The target was an AlpA family phage regulatory protein from Acetobacter, or possibly one domain of it, with the sequence: MLKITPPPPSVGQFLTATEVTQRLKVGKSTLYRKIRNEGFPKPIQMGLRCARWSEEAISNWLEEQKGKVAA

The starting binder was an antibody Fv: VH: EVQLVESGGGLVKPGGSLKLSCAASGFTFSRYLMSWVRQTPEKRLEWVATITSNGRETYYPDSVKGRFTISRDNAKNSLYLQMSSLRSEDTAMYYCARLNLKGYYGFLMDYWGQGTSVTVSS VL: EIVLTQSPALMAASPGEKVTITCSVSLSVDSDYFFWYQQKSETSPKPWIYGTSNLVSGVPVRFSGSGSGTSYSLTISSMEAEDAATYYCQQLQGLKYTFGGGTKLEIK

Predicted structure:
């Protein structure tokens, strides 16, 4: 029943895991640890095995981390 | 405070066109994805369009794809819905909604406008 | 295509009664992207529950949500008159939203 769909093109607003890891300068295991432990945004499933992250959600999360520095 | 105010609804004949507007205030509009959702006379809610914060990506259900175009002007804090080839089933109250991007809110539609009414009738 | 079917479509409850509204989904969906909205007459919908079980700020604690996969529910532990409204479930997958048909809840 489920159709295997190729990943949508990586266009500015939605990022692949590779693009997210490059943006954060971490590996994929660290990315998923950030999701589990630090409230990093979860991906949206765009189809079977096609996960994407919102660039806007990531930016908002990064702004929150700046506010968490010992203030 | 966050406010969303829709306008531009009205009565239109089948096959006609109409452009809806949504004026946003109380938040940094250019940082948020926005959606249009409609509510039919039978009170069913139907998602009709989403646009990314920079306006480059748009998403539609099959029911309106090719007939409706969502757009935004971030300099004017405004969201638009251009509707064409209108049908009687497009009759609804049209709401704009802001998508909450923080954490695991998961694109919850956290603020809705009051709506603008569209009637498609002969 | 994902279809959300709410049950019941219409119900009434007395003050103090426990209320459960269900939402069945035609295909398994991600519970992190499952939502509930409350709508009162002549007003726009309000966000109510996100991520299946998390209450939006200001929602009374008598509300709860649960579910996974294809079966979700909204529960009011003790009905109050202000809870009379229509409740909609919603899911997001692949940046496409779908809503349930709504459950109109009335006070007896």
């Amino acid at each position: 029943m489920l159709k295997i769909t190729p990943p949508p093109p990586s266009v500015g607003q939605f990022l692949t895991a590779t693009e997210v890891t490059q943006r954060l300068k971490v590996g994929k295991s660290t990315l998923y640890r950030k999701i589990r432990n630090e409230g990093f945004p979860k991906p949206i499933q765009m189809g079977l095995r096609c996960a994407r992250w919102s660039e806007e959600a990531i930016s908002n999360w990064l702004e929150e981390q700046k506010g968490k520095v010992a203030a | 405070e966050v406010q969303l105010v829709e306008s531009g609804g009205g009565l239109v004949k089948p096959g006609g066109s109409l452009k809806l507007s949504c004026a946003a205030s109380g938040f940094t509009f250019s940082r948020y994805l926005m959606s249009w959702v409609r509510q039919t006379p039978e009170k069913r809610l139907e998602w009709v369009a989403t646009i990314t914060s920079n306006g480059r990506e748009t998403y539609y259900p099959d029911s309106v794809k090719g007939r409706f175009t969502i757009s935004r002007d971030n300099a004017k804090n405004s969201l638009y819905l251009q509707m064409s080839s209108l049908r009687s089933e497009d009759t609804a109250m049209y709401y704009c909604a802001r998508l909450n991007l923080k954490g695991y809110y998961g694109f919850l539609m956290d603020y809705w406008g009051q709506g603008t009414s569209v009637t498609v009738s002969s | 295509e994902i279809v959300l079917t709410q049950s019941p479509a219409l119900m009434a409850a007395s003050p103090g009664e426990k209320v459960t509204i269900t939402c069945s989904v035609s295909l398994s969906v991600d519970s992190d992207y499952f939502f509930w909205y409350q709508q009162k007459s002549e007003t726009s919908p309000k966000p109510w529950i996100y991520g299946t079980s998390n209450l939006v700020s200001g929602v009374p604690v008598r509300f709860s949500g649960s579910g996974s996969g294809t079966s979700y529910s909204l529960t009011i532990s003790s009905m109050e008159a202000e809870d009379a409204a229509t409740y909609y479930c919603q899911q997001l997958q692949g940046l496409k939203y779908t809503f349930g048909g709504g459950t109109k809840l009335e006070i007896k």

Residues are numbered sequentially along each chain. Antibody residues carry the prefix HC (heavy chain) or LC (light chain), and unprefixed residues belong to the target. The site comprised the loop residues V11 to F14, G39 to P43 and S54, the strand residues I44 to M46, and the helical residues I35, E56, A57, N60 and E64. All structures and effects on binding were computed rather than measured.

HC T52L, in CDR-H2 of the starting design, was predicted to diminish binding. The threonine had rested against Q13 and F14, whereas the mutant could not be placed reliably on the target. Leucine may have been too large for this position.

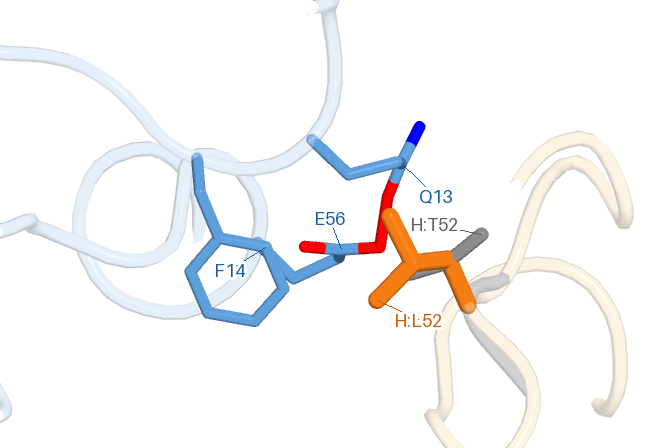
HC T52L is overlaid on the earlier pose near Q13, F14 and E56, with the old side chain gray, the new one orange and target residues blue. In every panel, a dashed line is a polar contact in that particular model; a bond that most other predictions lack is treated as absent in the text.

HC F107T/LC G94L ranked lower than the starting design. HC F107 had lain against F14, I44 and S54, and LC G94 had formed a main-chain hydrogen bond with Q45. No dependable complex emerged, and the loss of an aromatic ring could not be separated from the replacement of a flexible glycine.

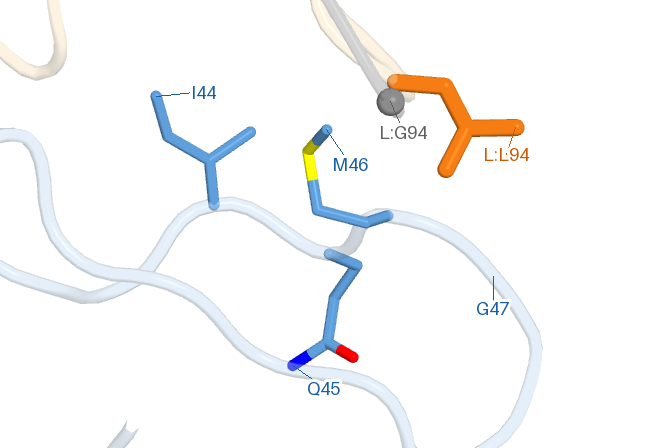
LC G94L is shown beside I44, Q45, M46 and G47.

HC Y104D, in CDR-H3, gave a predicted loss. The tyrosine had made no persistent contact with the target and the mutant's placement was uncertain, so the contacts did not explain the result.

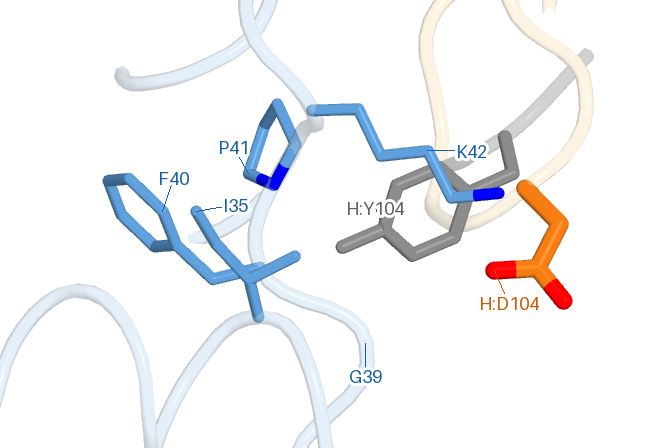
HC Y104D is shown with I35 and the loop from G39 to K42.

With HC F107L, the modelled interaction became weaker. Leucine kept the hydrophobic character of this CDR-H3 position but yielded no well-defined complex, suggesting that the surface formed by F14, I44 and S54 suited a broad aromatic ring.

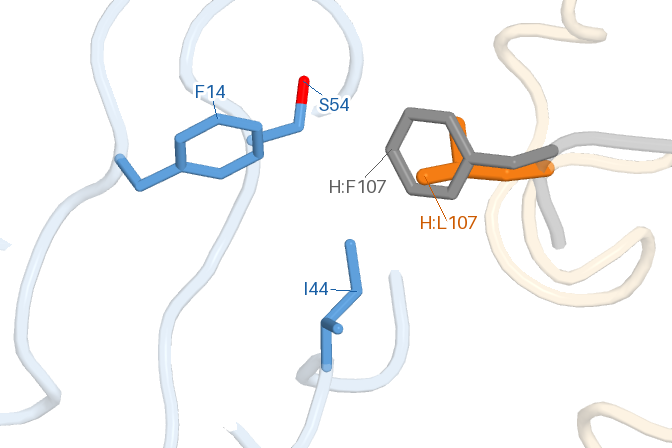
HC F107L is shown with F14, I44 and S54.

HC L101V was predicted to boost binding and replaced the starting design as the current lead. Leucine at this CDR-H3 position had contacted E56, while valine met both E56 and N60. The shorter, β-branched side chain probably fitted more closely against the helix.

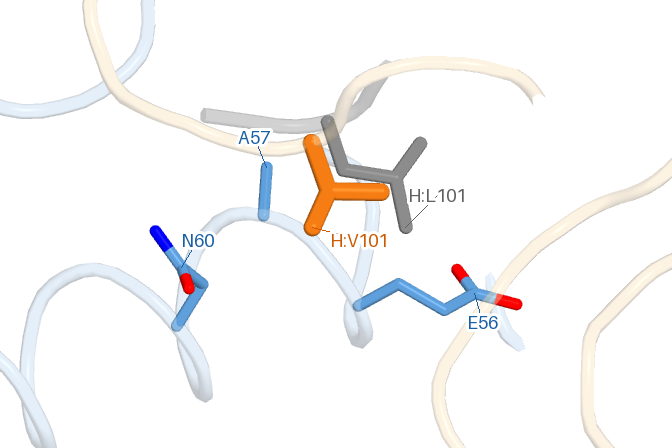
HC L101V is shown beside E56, A57 and N60.

HC S53N ranked far lower than the current lead. The serine, in CDR-H2, had hydrogen-bonded to Q13 and E56, with its backbone also bonding to E56. The mutant had no reliable binding geometry, but asparagine, although polar, was plausibly too long to preserve this compact network.

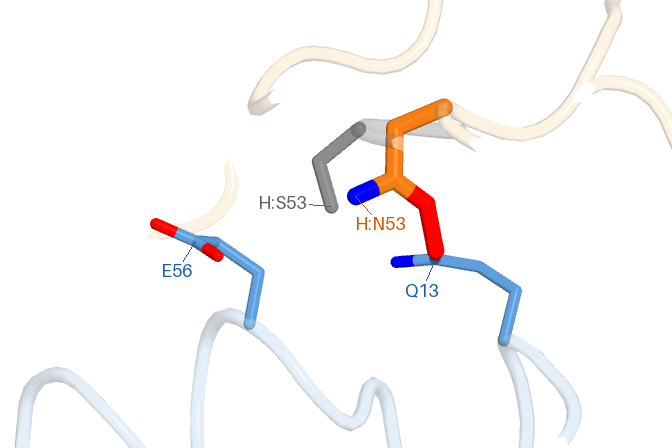
HC S53N is shown with Q13 and E56.

HC Y104H/Y105L produced a predicted gain, and both mutations were carried forward. HC Y104 had only grazed G39, whereas histidine lightly brushed the loop from G39 to K42. Neither residue at HC position 105 engaged the target steadily, and LC Y33 lost its contact with I44 and its hydrogen bond to the P43 backbone. The smaller histidine may have followed the loop better, but neither mutation was tested alone.

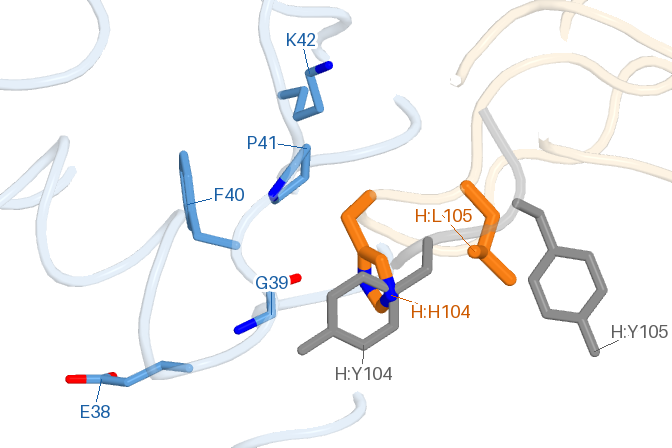
HC Y104H/Y105L is shown alongside residues E38 to K42.

By the model, HC T52K was less likely to bind. Lysine retained the contacts with Q13 and F14, hydrogen-bonded to the G12 backbone and formed a salt bridge with E56, while LC Y33 regained its bond to P43. However, HC L33 lost contact with F14. The new polar interactions apparently did not repay the cost of accommodating a long, charged side chain and disturbing hydrophobic packing.

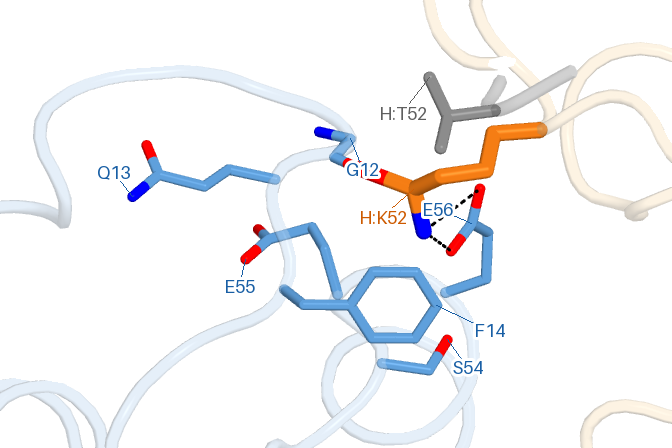
HC T52K is shown with G12 to F14 and S54 to E56.

HC N54L/LC Y33R ranked higher and became the current lead. In CDR-L1, the tyrosine had only skimmed K42, P43 and I44, whereas arginine hydrogen-bonded to the backbones of K42 and P43, a role suited to its long reach and multiple donors. In CDR-H2, leucine stayed against Q13 and exchanged the asparagine's side-chain hydrogen bond for one from its own backbone. HC R56 also came to rest on Q13. Either mutation, or both, could have supplied the gain.

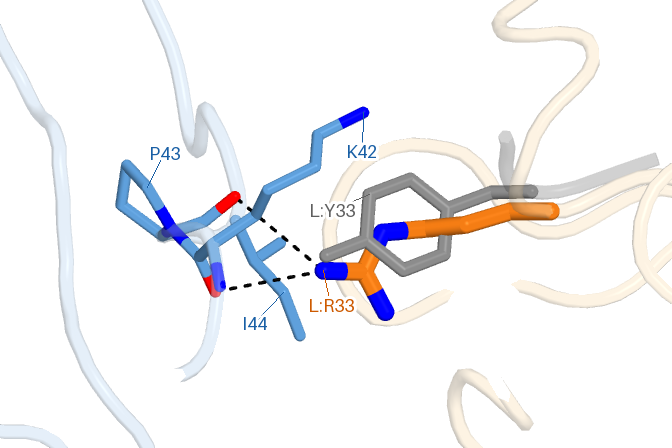
LC Y33R is shown beside K42, P43 and I44.

HC L33K/L54I caused a large predicted loss. HC L33, in CDR-H1, had contacted F14 and E56, and HC L54 had engaged Q13. The model found no convincing arrangement for the mutant. A charge beside F14 may have been unfavorable, as may β-branching next to the backbone bond with Q13.

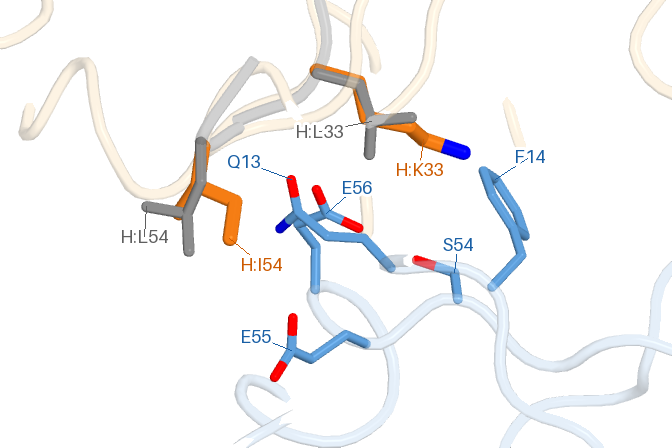
HC L33K/L54I is overlaid on the earlier pose near Q13, F14 and E56.

The modelled interaction weakened with HC R56V/LC D32Q. Valine contacted V11 and Q13 but lacked the arginine's hydrogen bond to the S10 backbone. Glutamine lay against K42 without the aspartate's salt bridge. Each mutation thus traded a polar interaction for simple contact, and either could have accounted for the decline.

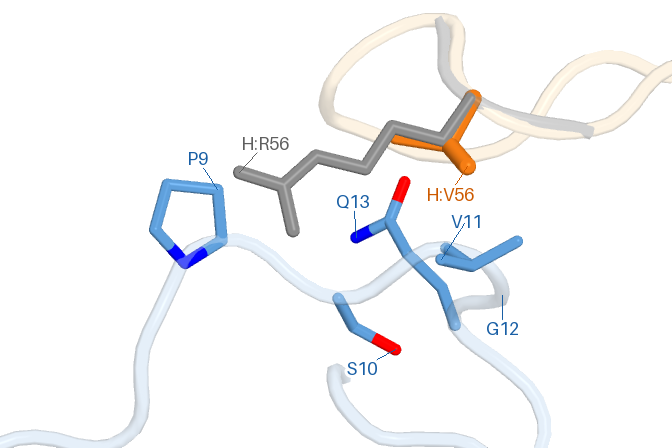
HC R56V is shown with residues P9 to Q13.

HC S53G/LC L95F was predicted to diminish binding. Glycine kept the backbone bond to E56 but lost the serine's side-chain bonds to Q13 and E56. In CDR-L3, leucine had spanned F14, I44 and M46, whereas phenylalanine reached only F14 and I44. The missing hydroxyl and a poorer fit of the rigid ring were both plausible causes.

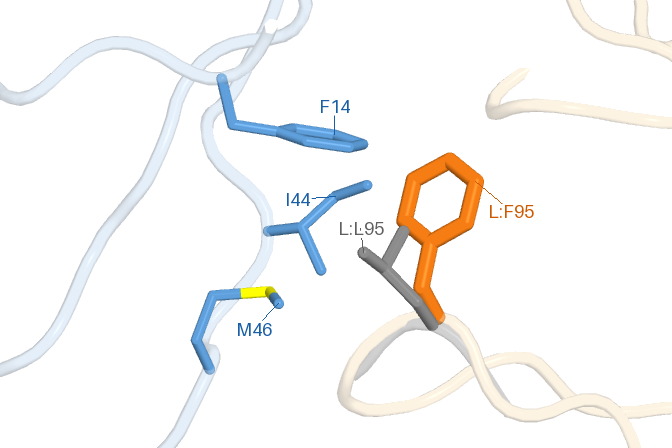
LC L95F is shown with F14, I44 and M46.

LC K96R left predicted binding essentially unchanged and was not retained. The exchange preserved a positive charge at a CDR-L3 position where neither side chain made lasting contact with the target.

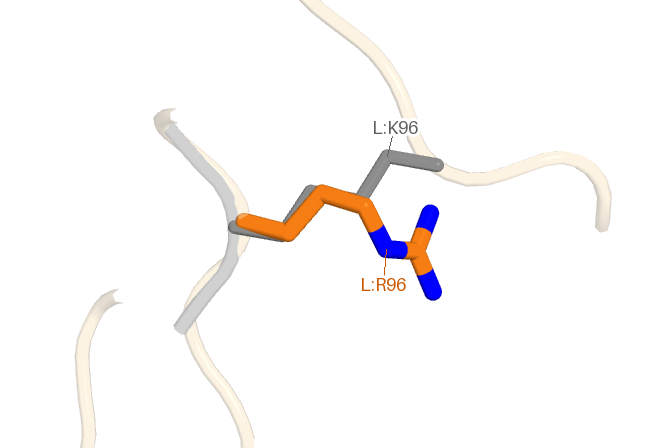
LC K96R is shown with no target residue near enough to draw.

HC L33F/LC G94R was far less likely to bind, by the model. Phenylalanine kept the contact with F14 but not E56, and arginine lay against M46 and G47 where glycine had lightly touched the strand. Although HC K102 gained contact with N60, HC T52 and HC S53 lost their hydrogen bonds to Q13, and HC S53 its backbone bond to E56. Added bulk at either position may have displaced CDR-H2.

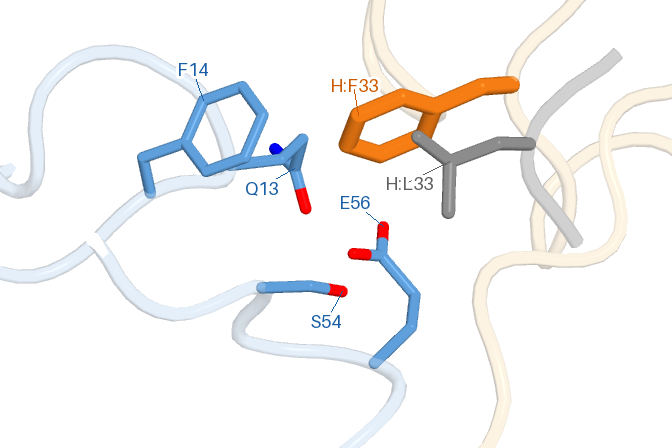
HC L33F is shown with Q13, F14, S54 and E56.

A large predicted loss followed HC T52L/E57D. Leucine still touched Q13 and F14 but could not make the hydrogen bond to Q13 that threonine formed in the current lead. Aspartate, one methylene shorter than glutamate, remained against G12 but lost the bonds to the Q13 and F14 backbones. HC L33 also parted from F14, and HC R56 from Q13, suggesting a general loosening around this loop.

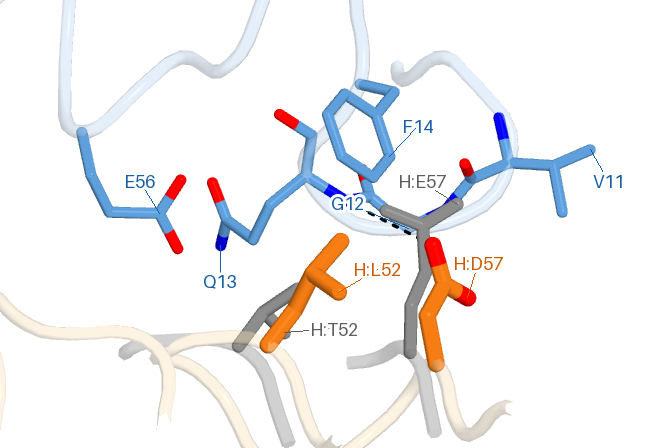
HC T52L/E57D is shown with V11 to F14 and E56.

HC L108E strengthened the modelled interaction and was retained. Neither residue at this CDR-H3 position contacted the target steadily, so the effect was probably indirect, perhaps through loop conformation. HC H104 gained contact with I35 and a hydrogen bond to the F40 backbone, while HC K102 replaced HC V101 against N60.

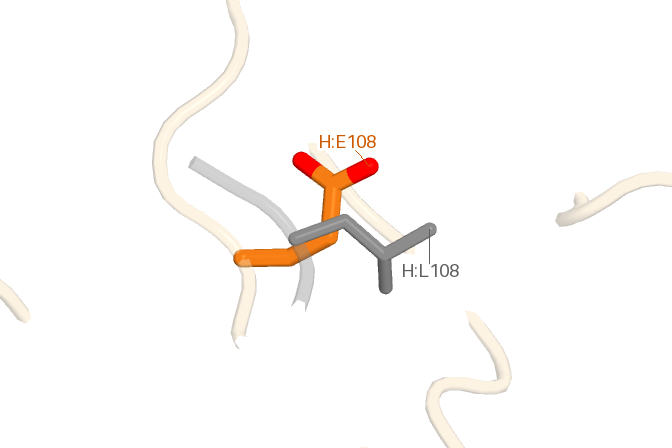
HC L108E is shown with no target residue within drawing range.

The best design combined HC N54L/L101V/Y104H/Y105L/L108E with LC Y33R. It ranked far higher than the starting design, and its interface was predicted with confidence. Its sequence was: VH: EVQLVESGGGLVKPGGSLKLSCAASGFTFSRYLMSWVRQTPEKRLEWVATITSLGRETYYPDSVKGRFTISRDNAKNSLYLQMSSLRSEDTAMYYCARLNVKGHLGFEMDYWGQGTSVTVSS VL: EIVLTQSPALMAASPGEKVTITCSVSLSVDSDRFFWYQQKSETSPKPWIYGTSNLVSGVPVRFSGSGSGTSYSLTISSMEAEDAATYYCQQLQGLKYTFGGGTKLEIK

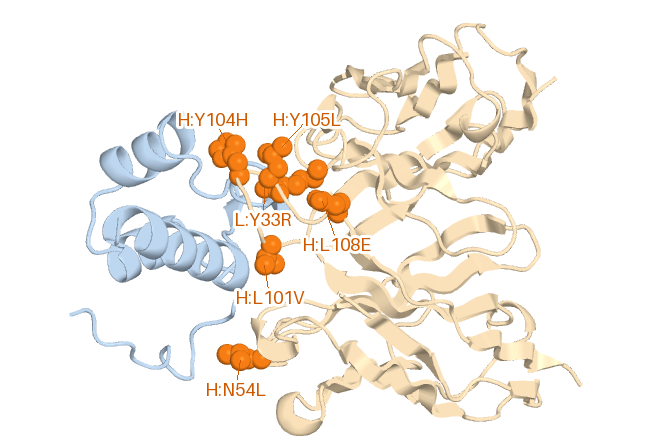
The final complex is shown with the target pale blue, the binder pale orange and the side chains that differ from the start as orange spheres.

Overall, the predictions favored a binder that covered the hydrophobic surface of F14, I44 and M46, using an aromatic ring at HC F107, leucines at HC L33 and LC L95, and HC Y59 beside F14. Next to this surface they favored a closely fitted polar network, with small hydroxyl side chains at HC T52 and HC S53 around Q13 and E56, and HC E57 long enough to reach the target backbone. The loop around K42 was best matched by HC H104 and LC R33 as backbone hydrogen-bond partners and by the negative charge of LC D32, although these preferences, like several others, rested largely on paired mutations. Single mutations supported the compact HC V101 beside the helix and HC E108 outside the direct interface. The predictions argued against enlarging HC positions 52 or 53, shrinking HC F107 or placing aspartate at HC position 104 and, less directly, against bulk or charge at HC position 33 and LC position 94.